# A nanobody interface with a DUF2383 domain-containing protein

The target was the DUF2383 domain-containing protein from Criblamydia sequanensis.

Target sequence: MISGKETLHQALDYEISVLRELLASFFEEERALLEQNKNACGSILENRLELMKHLETCHPAVMKLTLKFAKDRKISLPKIRQISYSDSFKLLKSCLIENDVELLTQCTQIEAIIDTIVAKSDRIGQLIKNRVSLPTPPVLKPIPQEKTLPKTRVSVIGLDEKEE

Starting nanobody, numbered sequentially rather than by an antibody scheme: QVQLQESGGGLVQPGGSLRLSCAASGSLDGVLGMGWYRQDPGKGRELVALIISEDLKIYAGSVKGRFTISRDNAKNTVYLEMSSLKPEDTAVYYCNARKRLSGGRAKFFWGQGTQVTVSS

A model of the two together, with the target as the first chain:
């Protein structure tokens, strides 16, 4: 019988694989800006949008599994109406104990990926701003930080009781 | 390295049903999940259904309750059972596999697509 722990591990493993591609898109954007390759940025941003939509479709399953995991262990969760993408993993981590080695490792990996995405996004913004004084108009715009991570708004309180 | 062949598309009336099949061949080591995407006329490609394991199936909100994804591991085949079909379901449906490669990164692998048309 497959445990809820193994199912959650599989869901996180899949999501990490997509998050690594999302991170890679920020490195690709930085490289394109440093090489002044204006044509590459459009396709990079289109690919990033697709990765983010993919994560937004998949992430509710992680939250549903987190709620079931907590319920099965009789862990009380805070009553949260909405939760950010990054905070959703902190919630999961709060349900884990020392023996949950694989899940703890995955949460740590995700936190590191998210931190790197945010840092790289900030650096890219700085690179674009530093070019504002160039003789030609800038053709690239900084991506707002709220568009660097998936929009995932899931009601924690109501997800696992009467839903499918 | 992995090859995907879709079948089962066609023309169907609203309210009808179809079953799509995706036969996978080649190296399946490292496959993290398999699923179905569709490309609506005039829109981008969207995830329809994803199977990561028997206990972990994910559906787009627009098809939840009407579509069912399943996998036959003996045949290396993934199915999409579509019921209560609507004209809005008209699209090219692509089978997809997400596979982790020896370099550590995962890639999407795509089939050629099969047309589903829902019209009276």
């Amino acid at each position: 019988m497959i445990s809820g722990k193994e199912t959650l591990h599989q869901a996180l493993d899949y999501e990490i694989s997509v998050l690594r591609e999302l991170l890679a898109s920020f490195f690709e954007e930085e490289r394109a800006l440093l090489e002044q390759n204006k044509n590459a940025c459009g396709s990079i941003l289109e690919n990033r949008l697709e990765l983010m939509k993919h994560l937004e479709t998949c992430h509710p399953a992680v939250m549903k599994l987190t709620l079931k995991f907590a319920k099965d262990r009789k862990i009380s969760l805070p009553k949260i109406r909405q939760i950010s993408y990054s905070d959703s993993f902190k919630l999961l981590k709060s349900c884990l104990i020392e023996n949950d080695v694989e899940l703890l490792t995955q949460c740590t990996q995700i936190e590191a990926i998210i931190d790197t995405i945010v840092a790289k996004s900030d650096r890219i913004g700085q690179l674009i701003k530093n070019r504002v004084s160039l003789p030609t108009p800038p053709v690239l715009k900084p991506i707002p930080q709220e568009k660097t991570l998936p929009k995932t708004r899931v009601s924690v309180i109501g997800l696992d009781e009467k839903e499918e | 390295q992995v090859q995907l062949q879709e079948s089962g598309g066609g023309l169907v009336q609203p309210g009808g049903s179809l079953r799509l099949s995706c036969a996978a061949s080649g190296s399946l080591d490292g496959v993290l999940g398999m699923g179905w995407y569709r490309q609506d006329p005039g829109k981008g490609r969207e995830l329809v259904a994803l199977i990561i394991s028997e206990d972990l199936k994910i559906y787009a909100g627009s098809v939840k309750g009407r579509f069912t994804i399943s996998r036959d591991n003996a045949k290396n085949t993934v199915y999409l059972e579509m019921s209560s079909l609507k004209p809005e379901d008209t699209a090219v449906y692509y089978c997809n596999a997400r596979k982790r490669l020896s370099g550590g990164r995962a890639k999407f692998f795509w089939g050629q697509g099969t047309q589903v048309t829902v019209s009276s």

All structures and effects on binding described here were computed, and none was measured experimentally.

## The CDR loops around target Y14 and H54

Step 1 made two swaps in the binder's CDR3, R98->L and F108->L. Relative to the template, meaning the best design so far, the pair was predicted to bind about the same. R98 had rested against target Y14, S17 and V18, hydrogen bonded to S17 and formed a salt bridge with E21. L98 kept only the Y14 contact, and L108 lost the packing of F108 against target H54.

Elsewhere, binder R105 picked up a salt bridge with target E21, binder R100 hydrogen bonded to target S17, and binder D55 met target I2. These gains may have offset the losses. The starting design remained the template.

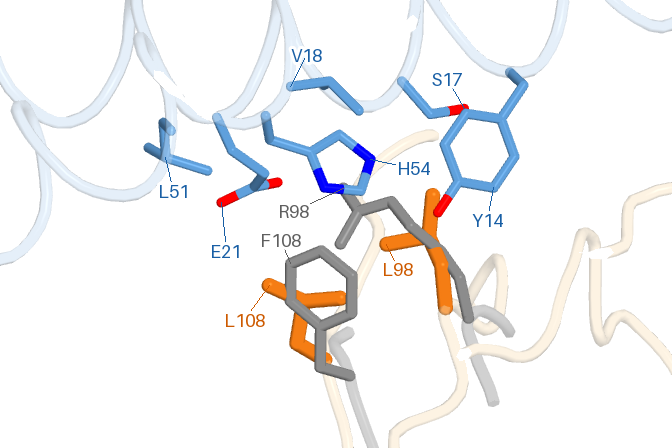
R98->L and F108->L, with old side chains in gray, new ones in orange, and target residues including Y14, E21 and H54 in blue. Only one of the repeated predictions is pictured each time, with dashes for its possible hydrogen bonds; a bond that most other predictions lack is treated as absent in the text.

Step 2 combined I52->S in CDR2 with F108->R in CDR3. In the prediction, the pair appeared severely detrimental to binding. I52 had lain against target Q10 and Y14, and F108 against target H54, but the variant could not be placed reliably on the target, so its contacts were unknown. A small, polar serine would cover a tyrosine ring less well than isoleucine, though this step could not assign the loss to either swap. Both were discarded.

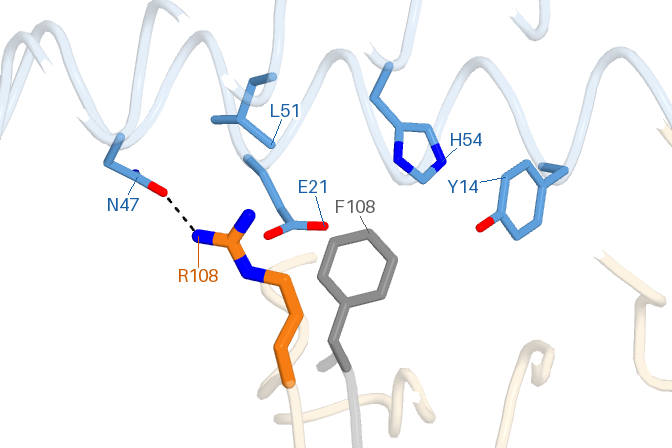
The F108->R swap, shown with target Y14, E21, N47, L51 and H54.

Step 3 tried L32->F in CDR1. The model suggested that this left affinity about where it was. Leucine had contacted target Y14, and the larger phenylalanine kept that contact while also reaching S17. There seemed to be room for a ring but little reward for it, and the template kept L32.

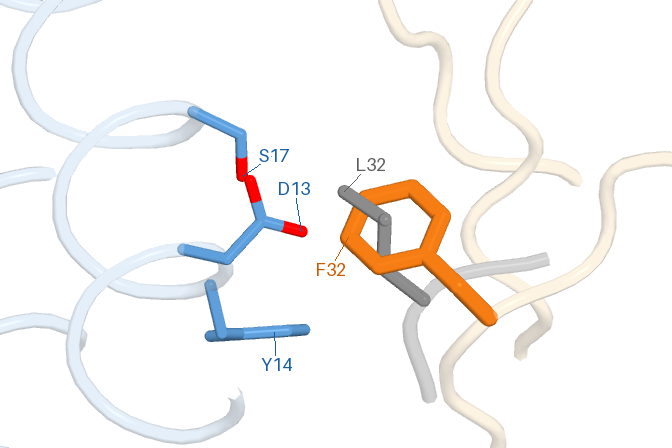
L32->F beside target D13, Y14 and S17.

Step 4 introduced S102->P in CDR3. What this did to the binder was raise its predicted affinity. Neither serine nor proline had a lasting contact with the target, so the contacts did not explain the gain. Proline restricts backbone motion, and one possibility is that it favored a loop shape suited to binding. The design with P102 became the template.

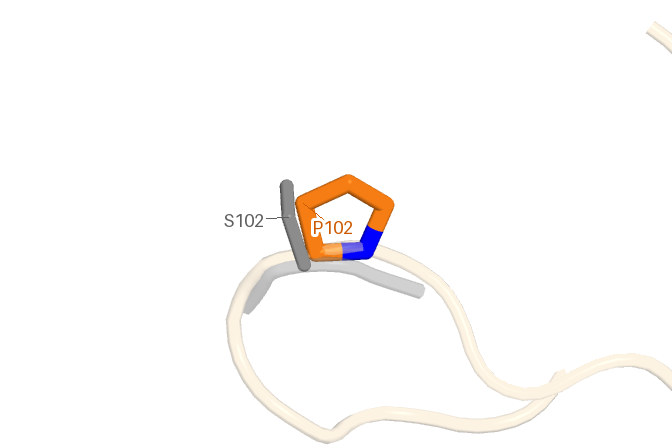
S102->P, with no target residue near enough to be drawn.

## CDR2 and the rim of the interface

Step 5 made the CDR2 swap L56->D. The modeled interface afterward was plausibly far less stable. Leucine had nestled against target T7, Q10 and A11, whereas the aspartate variant had no dependable bound arrangement. Covering a carboxylate costs it favorable interactions with water, and these target residues offered no positive charge in return, which may explain the loss. L56 was retained.

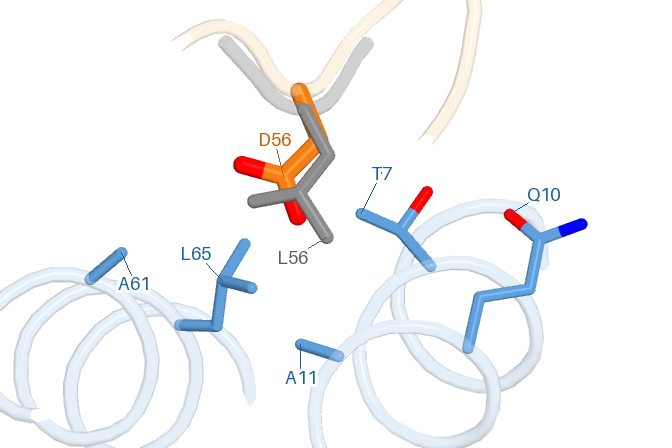
L56->D among target T7, Q10, A11, A61 and L65.

Step 6 paired Y59->R in CDR2 with A106->S in CDR3. The pair could be thought of as an upgrade to predicted binding. Y59 had only grazed target T57, and R59 grazed both T57 and E164. Binder position 106 stayed in marginal contact with target S17 and E21, while binder I52 lost its packing against target Q10.

Both swaps put more polar groups at the rim, where water is accessible, but such faint contacts did not account for the gain or show which swap mattered. Both entered the template.

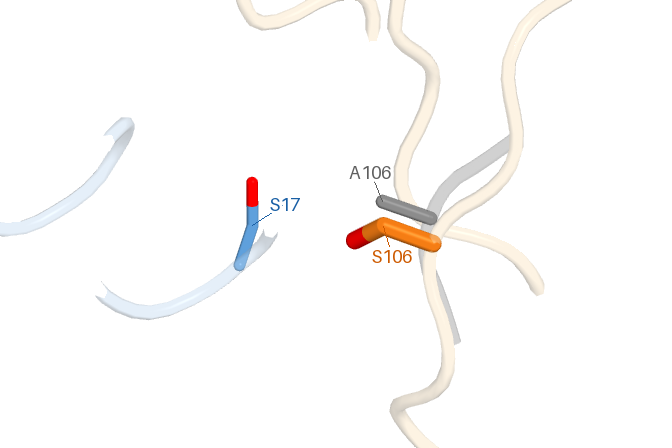
The A106->S swap near target S17.

## CDR3 and the surface around target E21

Step 7 tried F108->R on its own. Relative to the template, this variant probably bound better, according to the model. Phenylalanine had leaned on target H54. Arginine instead formed salt bridges with target E21 and E50 and a hydrogen bond to N47, suggesting that a long, positive side chain suited this acidic patch. Binder framework residue Y37 also gained a hydrogen bond to target E50, and packing against target Q10 passed from binder L56 to I52.

R108 was carried forward. Its success cast suspicion on I52->S as the cause of the loss in step 2, although the template had changed in between and I52->S was never tested alone.

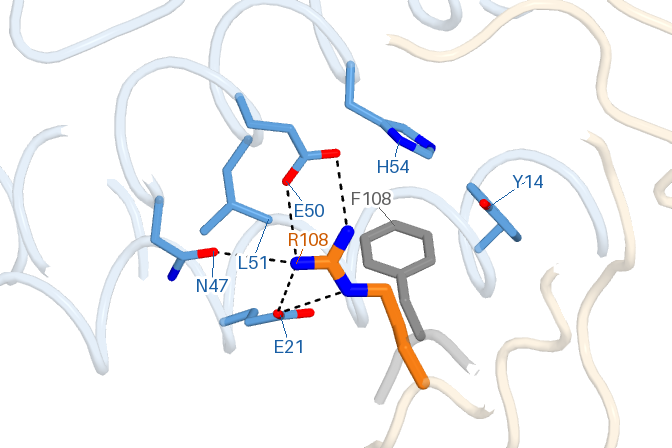
F108->R with target residues including E21, N47, E50 and H54.

Step 8 made the CDR3 swap R98->Y. It appeared detrimental to predicted binding. Tyrosine preserved the packing against target Y14 and V18 and the hydrogen bond to the S17 backbone, but gave up the packing against S17 and the salt bridge with E21. Binder Y37 lost its bond to target E50, while binder R100 gained one to the backbone of target D13.

The missing charge was a tempting explanation, but step 1 had removed it without an evident net cost, so the cause remained uncertain. The template kept R98.

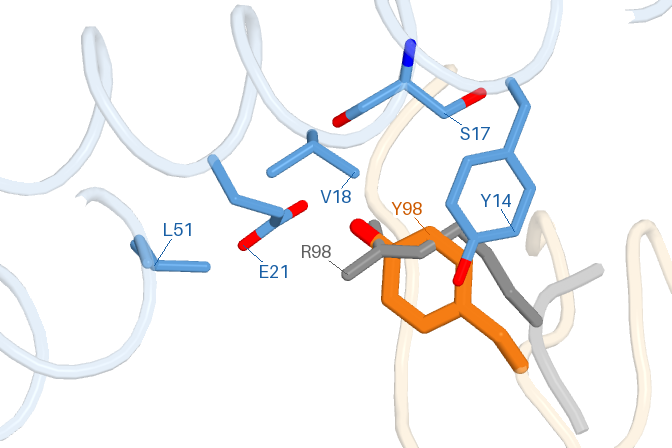
R98->Y with target Y14, S17, V18, E21 and L51.

Step 9 tested G104->A, also in CDR3. The model suggested that affinity for the target stayed roughly as before. Glycine had hydrogen bonded to target R20 through its backbone, and alanine packed against R20 instead. This looked like an even exchange of a polar contact for a small nonpolar one, and G104 stayed.

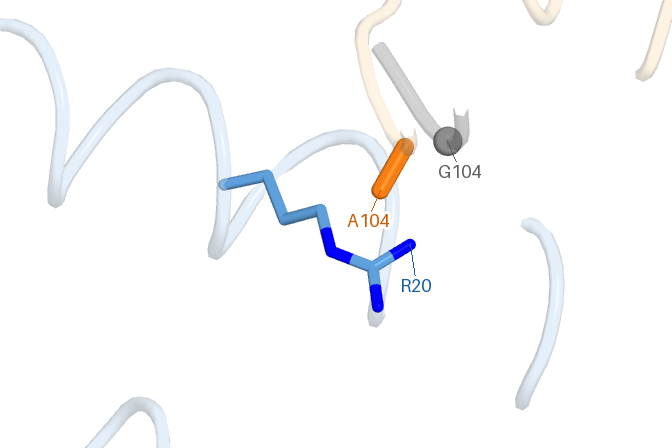
G104->A next to target R20.

## CDR1 and CDR2 near target Y14 and T7

Step 10 combined G33->L in CDR1 with D55->Q in CDR2. Their effect on this binder was to lower its predicted affinity sharply. G33 had only brushed target Y14, and D55 had only brushed target T7. After the swaps, the model found no trustworthy placement for the nanobody.

Glycine fits tight spaces and backbone shapes that leucine cannot, so crowding at position 33 was one possible cause, but neither swap was isolated. Both were dropped. Light contact with the target had been no guarantee that these positions were free to change.

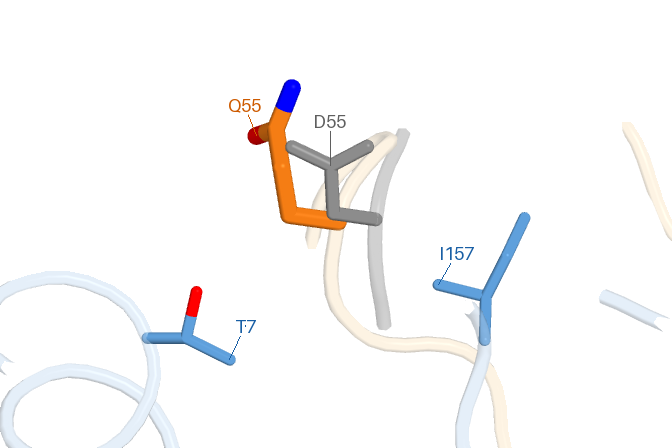
The D55->Q swap, shown with target T7 and I157.

## CDR3 along the target helix from Y14 to E21

Step 11 tried R98->W. The modeled interface was plausibly about as stable as before. Tryptophan spread across target Y14, S17, V18 and E21 and hydrogen bonded to S17, but could not reproduce arginine's salt bridge. Binder R108 also lost its bridge to target E21, while binder R105 settled against that glutamate and formed salt bridges with it and with target E28.

Farther away, binder L47 lost contact with target H54, as did binder I52 with target Q10. The gains and losses apparently balanced, and the template was unchanged.

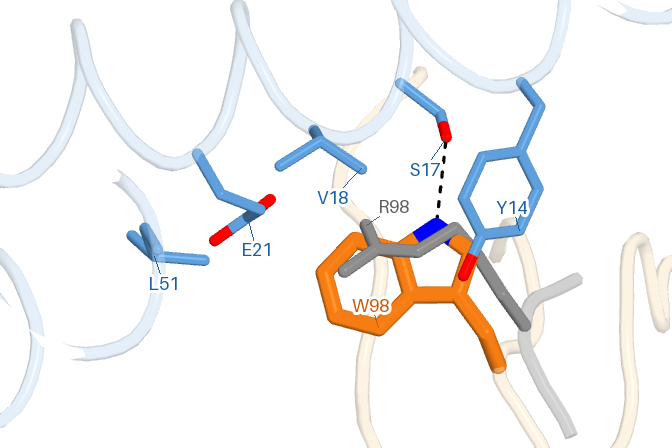
R98->W with target Y14, S17, V18, E21 and L51.

Step 12 made R98->L alone. It could be regarded as a neutral swap for predicted binding. Leucine still touched target Y14 and S17, but lacked arginine's contact with V18, hydrogen bond to the S17 backbone and salt bridge with E21. Target E50 lost its bonds to binder Y37 and R108 and paired with binder framework residue R45 instead.

This variant shared the tyrosine variant's loss of the E21 bridge and the Y37 bond, so those losses alone did not explain step 8. The swap was not adopted.

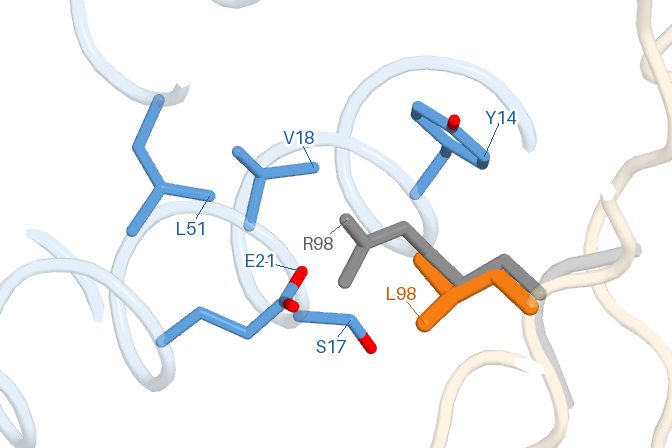
R98->L with target Y14, S17, V18, E21 and L51.

Step 13 introduced G104->F. Compared with the template, this design was expected to bind about equally well. As with alanine, packing against target R20 replaced glycine's backbone hydrogen bond to it. Aromatic rings can interact favorably with arginine, yet neither a methyl group nor a ring brought a clear benefit, suggesting that the position was fairly indifferent to size. The template kept glycine.

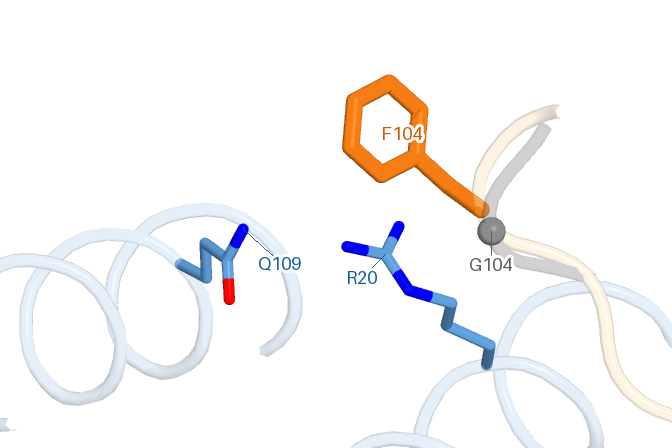
G104->F, shown with target R20 and Q109.

Step 14 tested R98->K. The swap appeared inconsequential for modeled binding. Lysine retained the packing against target Y14, S17 and V18 and the salt bridge with E21, losing only the hydrogen bond to the S17 backbone. Its long hydrocarbon stem and positive tip presumably did much the same job as arginine. R98 stayed in the template.

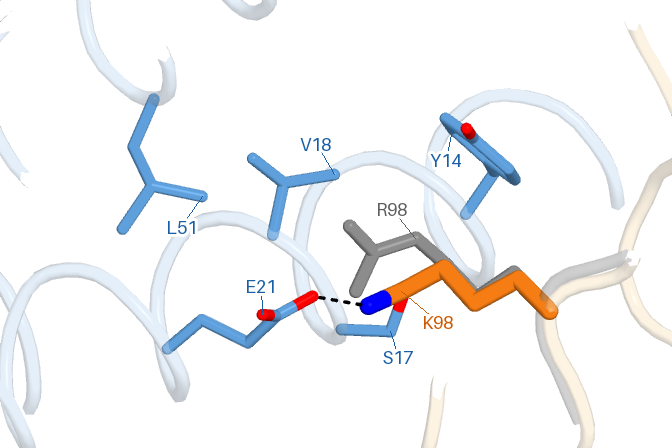
R98->K with target Y14, S17, V18, E21 and L51.

## CDR2 against target T7 and A11

Step 15 changed neighboring CDR2 residues with D55->I and L56->H. The model suggested that the pair left affinity lower than before. I55 packed against target T7, which aspartate had only skimmed. L56 had covered target T7 and A11, whereas H56 contacted A11, A61 and L65. Hydrogen bonds from binder S53 to target Q10 and from binder Y37 to target E50 disappeared, along with the packing of binder I58 against target A61.

The more polar histidine may have suited this largely nonpolar patch poorly, which would agree with the aspartate result in step 5, but I55 could also have contributed. Neither swap was kept.

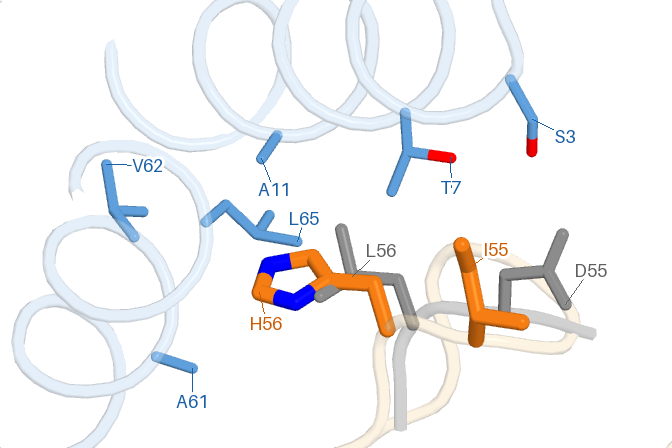
D55->I and L56->H with target residues including T7, A11, A61 and L65.

## The whole interface

The best design overall was the template from step 7, carrying Y59->R, S102->P, A106->S and F108->R. It was predicted to bind far better than the starting nanobody, and its interface was modeled with confidence.

Final sequence: QVQLQESGGGLVQPGGSLRLSCAASGSLDGVLGMGWYRQDPGKGRELVALIISEDLKIRAGSVKGRFTISRDNAKNTVYLEMSSLKPEDTAVYYCNARKRLPGGRSKRFWGQGTQVTVSS

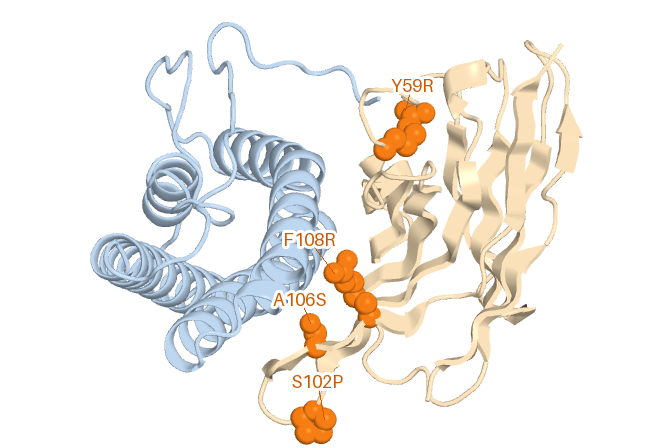
The final complex, with the target in pale blue, the binder in pale orange, and the side chains changed by Y59->R, S102->P, A106->S and F108->R as orange spheres.

The predictions favored a binder that laid hydrophobic side chains across the target's helices. Binder L32, L50 and I52 gathered around target Y14, binder L56 covered target T7 and A11, and binder L47 and I58 together covered target H54, T57, C58 and A61. Hydroxyl groups added hydrogen bonds, from binder S53 to target Q10 and from binder Y37 to target E50 and H54.

Facing the target's acidic residues, the predictions favored positive charge. The clearest case was arginine at binder position 108, which reached target E21, N47 and E50, while binder R100 paired with target D13. Binder position 98 accepted arginine, lysine, leucine or tryptophan about equally, so its charge seemed dispensable. Proline was favored at 102, as was the combination of R59 and S106, despite little or no direct contact. Extra bulk at 32 or 104 offered no clear advantage.

The predictions argued against aspartate at binder position 56 and tyrosine at 98. They also disfavored G33->L with D55->Q, D55->I with L56->H, and, by inference from a paired swap, shrinking I52 to serine.